The binder covers a surface of loops, strands and helix, with both oily and charged side chains, on the head-to-tail stopper of an unclassified Caudoviricetes phage. Every structure and outcome here is a computer prediction, with nothing measured in a lab.

Target: MIETTRKCDGSCGDTSPHDSHLTDAGEAAYSISPALFDSVPVTIAAICWLGGAGAATGVINWILQNGGTATWEEGHVVPVPETVSKDSLLNTPIYETEGLYIQTLEGRMKASPGDWIIRGTEGEFYPCKPSVFERKYKNHVPQEIKEKS

Starting binder, 93 residues: GIRYVIVDVDVDVDRRVVTVTLRNVDDPNAPDRTFLKEFRSPERAENMAEGMRELRGIQVEAVPDPDDPDTIIAYYRAPDGRVSRLPIPLRRR

The two are predicted to dock like this:
């Protein structure tokens, strides 16, 4: 079977002017075009923390078993410091909600109830807002369940 | 503490950097202050930006963290009326 060759496939940085049989003119520019590529999908492990100390314990154990560090802190009122003037925008008591605090390379970061806790591809842990998570991830089609991943 | 307004929150997804710009409301001669935080992935930068999006245009009162001289704690009134706080690291200028 002989393949039809009506079009030159210039791929060396030059352009070809048309799709007939062309001799290489030496001075003619050949067209080049970008090739299209898809990225390889990334699989991560994640747990949605819905709040509360019990669920936090489960997430913390998962993190500790995989080399991360995290703590849970209950909600509390932070008193207004005496040095805050009465005309300050913030002259009211501060309520710090409960949080799951995860040590990351960016520092200690707080997850709130409803946030996802992600183990990234390098084994690192970080929190992720549900709106971001839902945009970027879907359930993985299982091939094999790894015990440590 | 010092009162600022958040005048800009920028996300550079390719560099994985969130940049916050603060303007001193008590001293019109003070220059704007810019703080950067670098993340290990574009997703983590976007996550920080999502949490910070409602803060642009909001006035904060900042106090140095007594336990970490490289951190400022910014207090602000959230849109729901609660007072909240945000630690801002100063290291990367």

Each step makes replacements in the template, the best binder so far. The starting binder cannot be placed confidently on the target.

## Step 1: Tyr75Val

Q: Binder Tyr75, in strand 5, has no reliable contacts yet. Is predicted binding better or worse with Tyr75Val?

A: Worse. The placement stays uncertain with the smaller valine, so contacts cannot explain the drop.

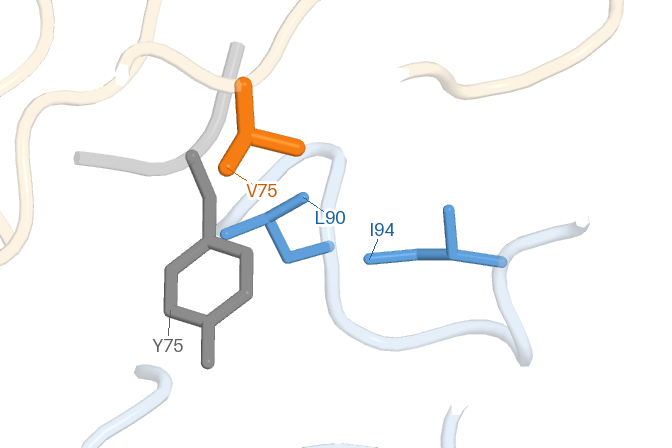
Tyr75Val near target Leu90 and Ile94, with the old side chain gray, the new one orange and the target blue. Each close-up shows one of several predicted models, with close polar atoms joined by dashes; the text follows the consensus of the predictions, so the two can differ.

## Step 2: Tyr75Arg

Q: Is Tyr75Arg, which puts a positive charge at the same position, a predicted upgrade?

A: No, it's a downgrade. Again there is no trustworthy placement to interpret, and Tyr75 stays.

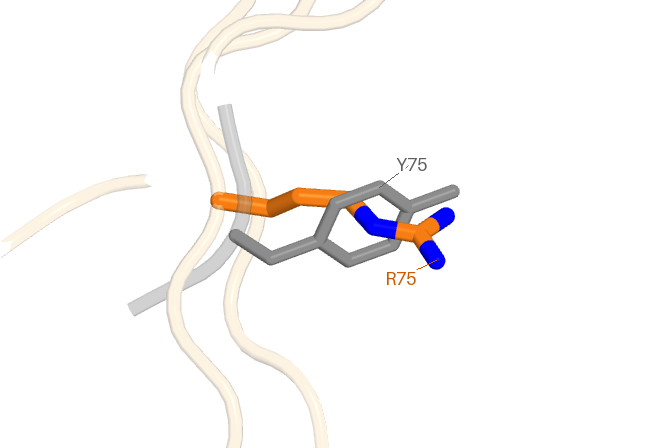
Tyr75Arg, with the old binder laid onto the new pose and no target residue close enough to draw.

## Step 3: Arg40Tyr

Q: Binder Arg40 lies in a loop, with no established partner. Does Arg40Tyr weaken the modelled interaction?

A: No, it tightens greatly, and this becomes the template. The binder now docks confidently, with Tyr40 against target Leu105 and its backbone hydrogen-bonded to target Glu106. The ring probably covers the oily leucine better than arginine can.

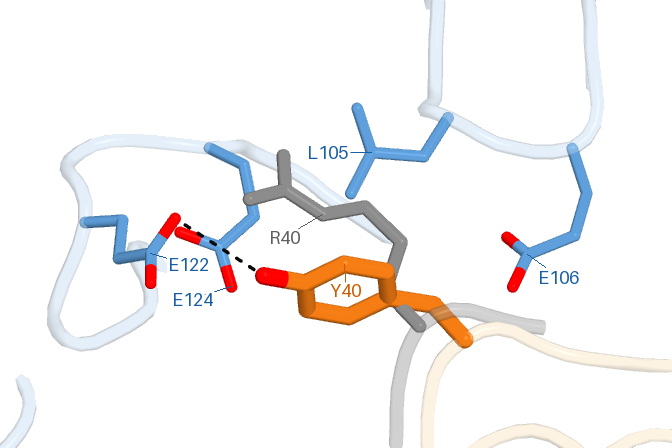
Arg40Tyr with target Leu105, Glu106, Glu122 and Glu124.

## Step 4: Lys37Arg/Ser84Leu

Q: Binder Lys37, in strand 3, rests on target Glu106, while Ser84, in strand 6, grazes target Ile94 and Tyr95. Should I expect Lys37Arg/Ser84Leu to boost binding?

A: Yes, a boost is predicted, and both are carried forward. Arg37 hydrogen-bonds to the Glu106 backbone, Leu84 lies against target Tyr95 and Thr97, and binder Glu46 gains contact with target Val132. Either the new bond or the added hydrophobic cover could be responsible.

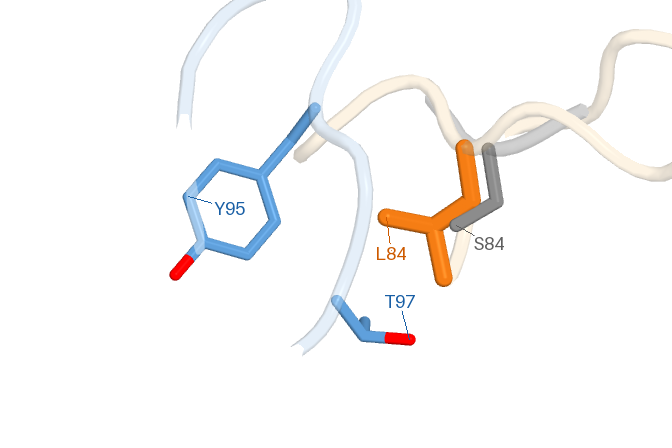
Ser84Leu with target Tyr95 and Thr97.

## Step 5: Gly51Tyr/Val83Phe

Q: Binder Gly51, in helix 1, brushes target Lys129. Val83, in strand 6, touches target Leu89 and Thr92 and pairs backbone to backbone with target Tyr95. How does Gly51Tyr/Val83Phe alter the predicted interaction?

A: It is greatly diminished, and the docking becomes uncertain. Either large ring may crowd the interface.

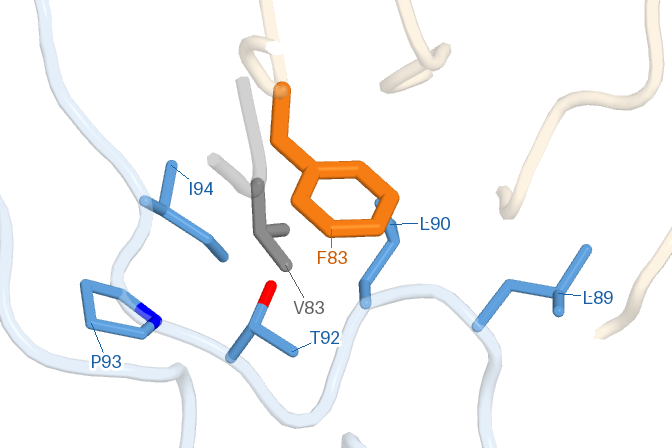
Val83Phe with target Leu89, Leu90, Thr92, Pro93 and Ile94.

## Step 6: Arg44Asp/Glu61Phe

Q: Binder Arg44, in helix 1, forms a salt bridge with target Glu106 and touches Tyr126. Glu61, in strand 4, hydrogen-bonds to target Ser88 and the Leu89 backbone. Is predicted binding better or worse with Arg44Asp/Glu61Phe?

A: Worse. Asp44 puts a negative charge beside Glu106, and Phe61 trades the hydrogen bonds for contact with target Val84. Binder Ser41 gains a backbone bond to Glu106, but binder Glu43 loses its bonds to target Tyr126 and Tyr137. Repulsion and lost bonds may both contribute.

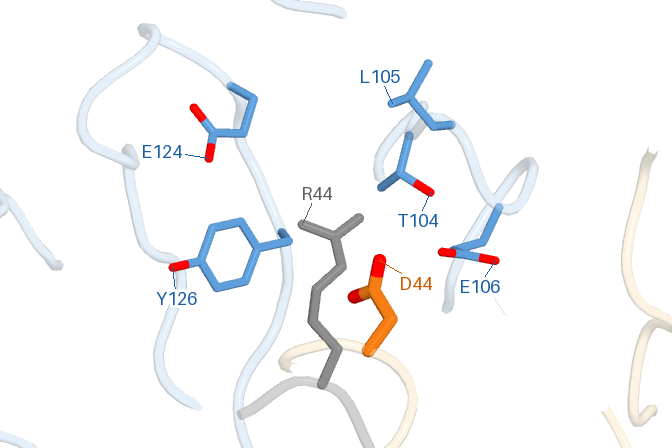
Arg44Asp with target Leu105, Glu106, Glu124 and Tyr126.

## Step 7: Arg77Met/Val83Phe

Q: Binder Arg77, in strand 5, skims target Leu89 and Thr92, which Val83 also touches. Is Arg77Met/Val83Phe a predicted upgrade?

A: No, it's a large downgrade. Met77 finds no lasting partner, while Phe83 shifts to target Leu90 and Ile94 and loses the Tyr95 backbone pairing. Binder Glu61 also leaves Ser88 and Leu89. Phenylalanine may pry the strands apart, though it is never tested alone.

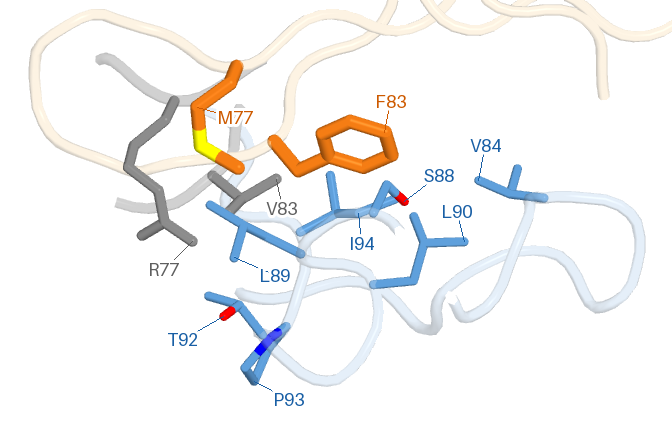
Val83Phe and Arg77Met with target Ser88, Leu89, Leu90, Thr92 and Ile94.

## Step 8: Glu43Val/Tyr75Ile

Q: Binder Glu43, in helix 1, hydrogen-bonds to target Tyr126 and Tyr137 and forms a salt bridge with Lys136. Tyr75 now rests on target Leu90 and Ile94. Does Glu43Val/Tyr75Ile weaken the modelled interaction?

A: Yes, severely, leaving no dependable placement. Valine cannot make glutamate's polar bonds, and isoleucine lacks tyrosine's broad face, so either could be at fault.

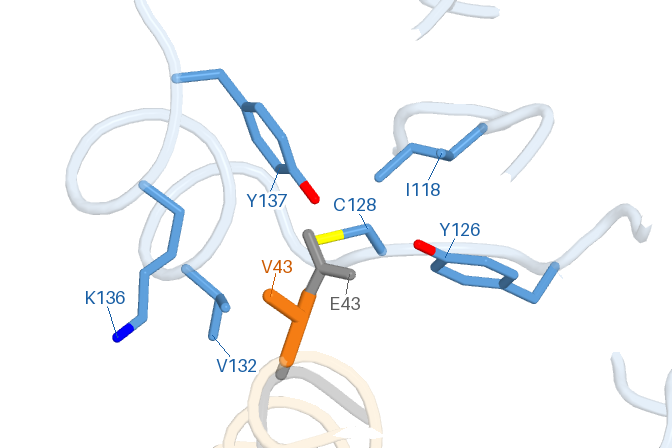
Glu43Val with target Tyr126, Cys128, Lys136 and Tyr137.

## Step 9: Arg44Lys/Glu61Gly

Q: Binder Arg44 pairs with target Glu106, and Glu61 bonds to target Ser88 and Leu89. Should I expect Arg44Lys/Glu61Gly to boost binding?

A: No, a steep decline is predicted. Lys44 still touches Glu106 and target Tyr126 but forms no salt bridge, and Gly61 loses touch with the target. Keeping the positive charge does not preserve the bridge here, and glycine may also loosen strand 4.

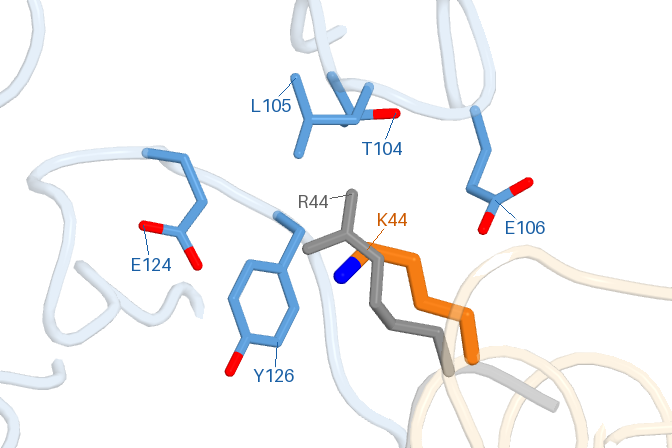
Arg44Lys with target Leu105, Glu106, Glu124 and Tyr126.

## Step 10: Phe35Tyr/Pro42Ala

Q: Neither binder Phe35, in strand 3, nor Pro42, in helix 1, consistently touches the target. How does Phe35Tyr/Pro42Ala alter the predicted interaction?

A: It is enhanced, and both join the template. The new residues also lack lasting target contacts, so any explanation is indirect. Perhaps they help position the neighbouring interface residues.

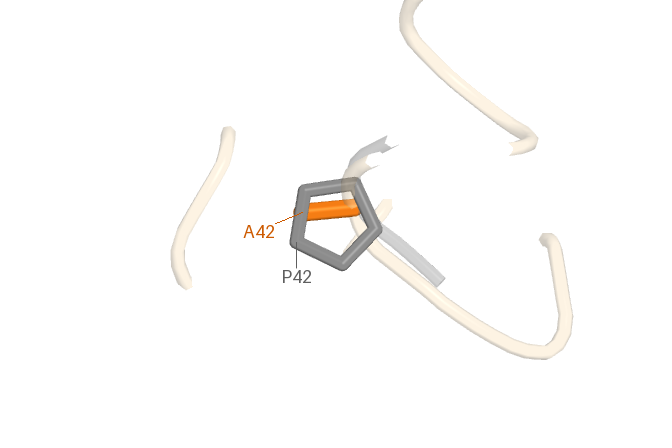
Pro42Ala, with no target residue close enough to draw.

## Step 11: Val83Pro/Arg85Tyr

Q: Binder Val83 and Arg85, in strand 6, both pair with the backbone of target Tyr95. Val83 also touches target Leu89, and Arg85 forms a salt bridge with target Glu96. Is predicted binding better or worse with Val83Pro/Arg85Tyr?

A: Much worse, and the binder's position becomes unclear. Proline lacks a backbone NH and disrupts strands, while tyrosine cannot form the salt bridge. Either may undo this edge of the interface.

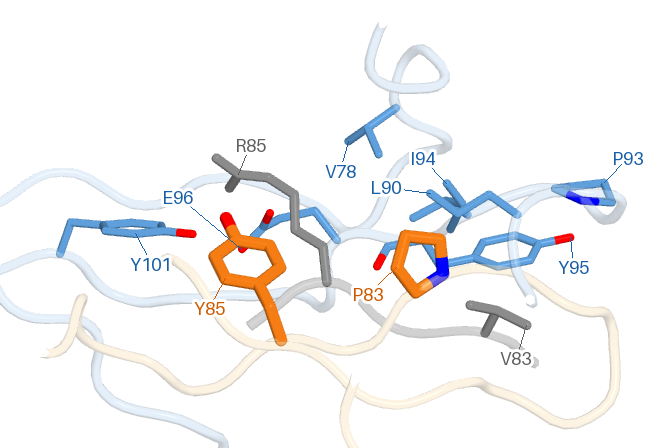
Val83Pro/Arg85Tyr, laid onto the earlier design's pose, with target Ile94, Tyr95 and Glu96.

## Step 12: Val63Ile/Arg85Asp

Q: Binder Val63, in strand 4, has no regular target partner, while Arg85 holds target Tyr95 and Glu96. Is Val63Ile/Arg85Asp a predicted upgrade?

A: No, it's a major downgrade, with no reliable docking. Aspartate would plausibly repel Glu96, although Ile63 could contribute too.

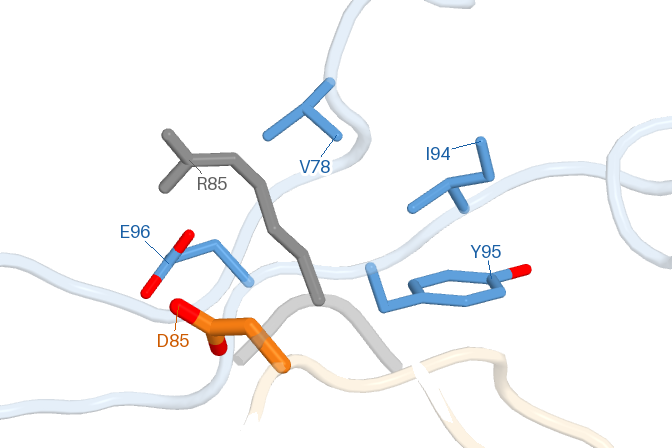
Arg85Asp, laid onto the earlier design's pose, with target Val78, Ile94, Tyr95 and Glu96.

## Step 13: Arg37Ser/Tyr40Arg

Q: Binder Arg37 bonds to the backbone of target Glu106, and Tyr40 lies against Leu105 and Glu106. Does Arg37Ser/Tyr40Arg weaken the modelled interaction?

A: Yes, greatly. Ser37 no longer reaches the target. Arg40 keeps the Leu105 contact and its backbone bond but stops resting on Glu106. Both changes may matter, and step 3 also favors a ring at position 40.

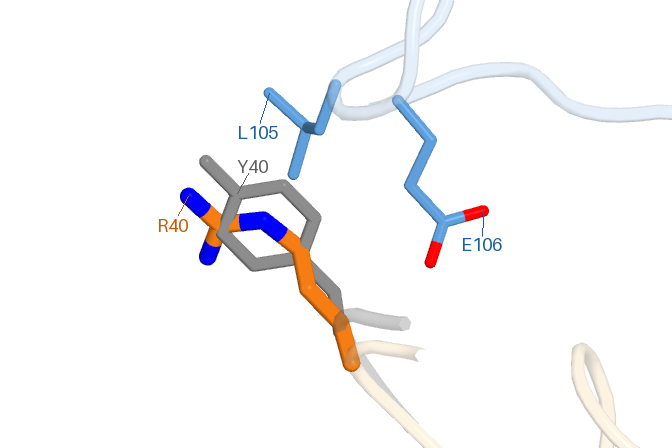
Tyr40Arg with target Leu105 and Glu106.

## Step 14: Arg82Asp

Q: Binder Arg82, in strand 6, leans on target Tyr95. Should I expect Arg82Asp to boost binding?

A: No, a large decline is predicted. Asp82 still touches Tyr95, but binder Arg85 loses its backbone bond to that residue and gains contact with target Val78. Short, negative aspartate probably suits both the aromatic ring and the strand less well than arginine.

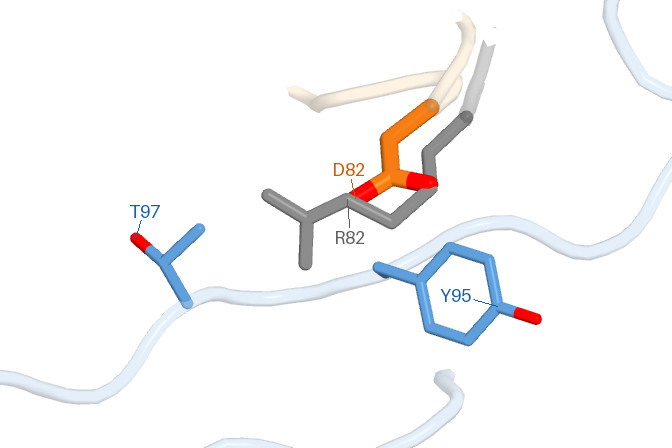
Arg82Asp with target Tyr95 and Thr97.

## Step 15: Arg44Leu/Ala78Asp

Q: Binder Arg44 pairs with target Glu106 and touches Tyr126, while Ala78, in strand 5, has no lasting contact. How does Arg44Leu/Ala78Asp alter the predicted interaction?

A: It is diminished. Leu44 nestles against target Glu106, Met109 and Tyr126, and binder Arg37 takes over the salt bridge. Asp78 stays clear of the target, yet binder Arg85 loses its Tyr95 backbone bond. The added packing apparently cannot offset the losses, and either replacement could be the cause.

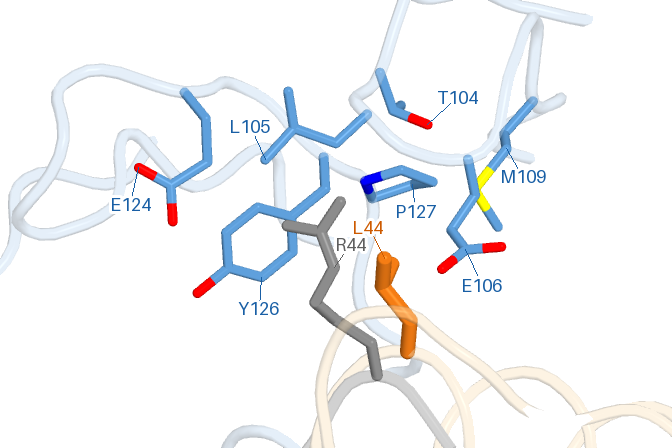
Arg44Leu with target Glu106, Met109 and Tyr126.

## What this target wants

The best design comes from step 10. It carries Phe35Tyr/Lys37Arg/Arg40Tyr/Pro42Ala/Ser84Leu and has a confidently modelled interface, with predicted binding far better than at the start.

Final binder: GIRYVIVDVDVDVDRRVVTVTLRNVDDPNAPDRTYLREFYSAERAENMAEGMRELRGIQVEAVPDPDDPDTIIAYYRAPDGRVLRLPIPLRRR

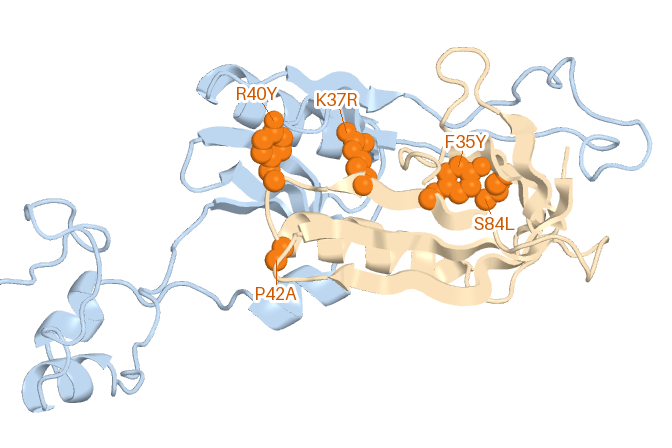
The final complex, with the target pale blue, the binder pale orange and side chains that differ from the start as orange spheres.

Around target Leu105 and Glu106, the predictions favor an aromatic tyrosine at binder position 40, flanked by Arg37 and Arg44 for hydrogen bonding and charge pairing. In helix 1 they favor acidic Glu43, facing target Tyr126, Lys136 and Tyr137. Binder Phe39, Asn47 and Glu50 add contacts but are untested.

Along target Tyr95, they favor an intact strand 6, with long Arg82, compact Val83, hydrophobic Leu84 and positive Arg85 opposite target Glu96. Nearby, binder Tyr75 covers target Leu90 and Ile94, and Glu61 bonds to the target's Leu89 backbone.

The predictions argue against aspartate at binder positions 44, 82 and 85, phenylalanine or proline at 83, and removing the polar groups of Glu43 and Glu61. Only positions 40, 75 and 82 are changed alone, so the advice for the others is less certain.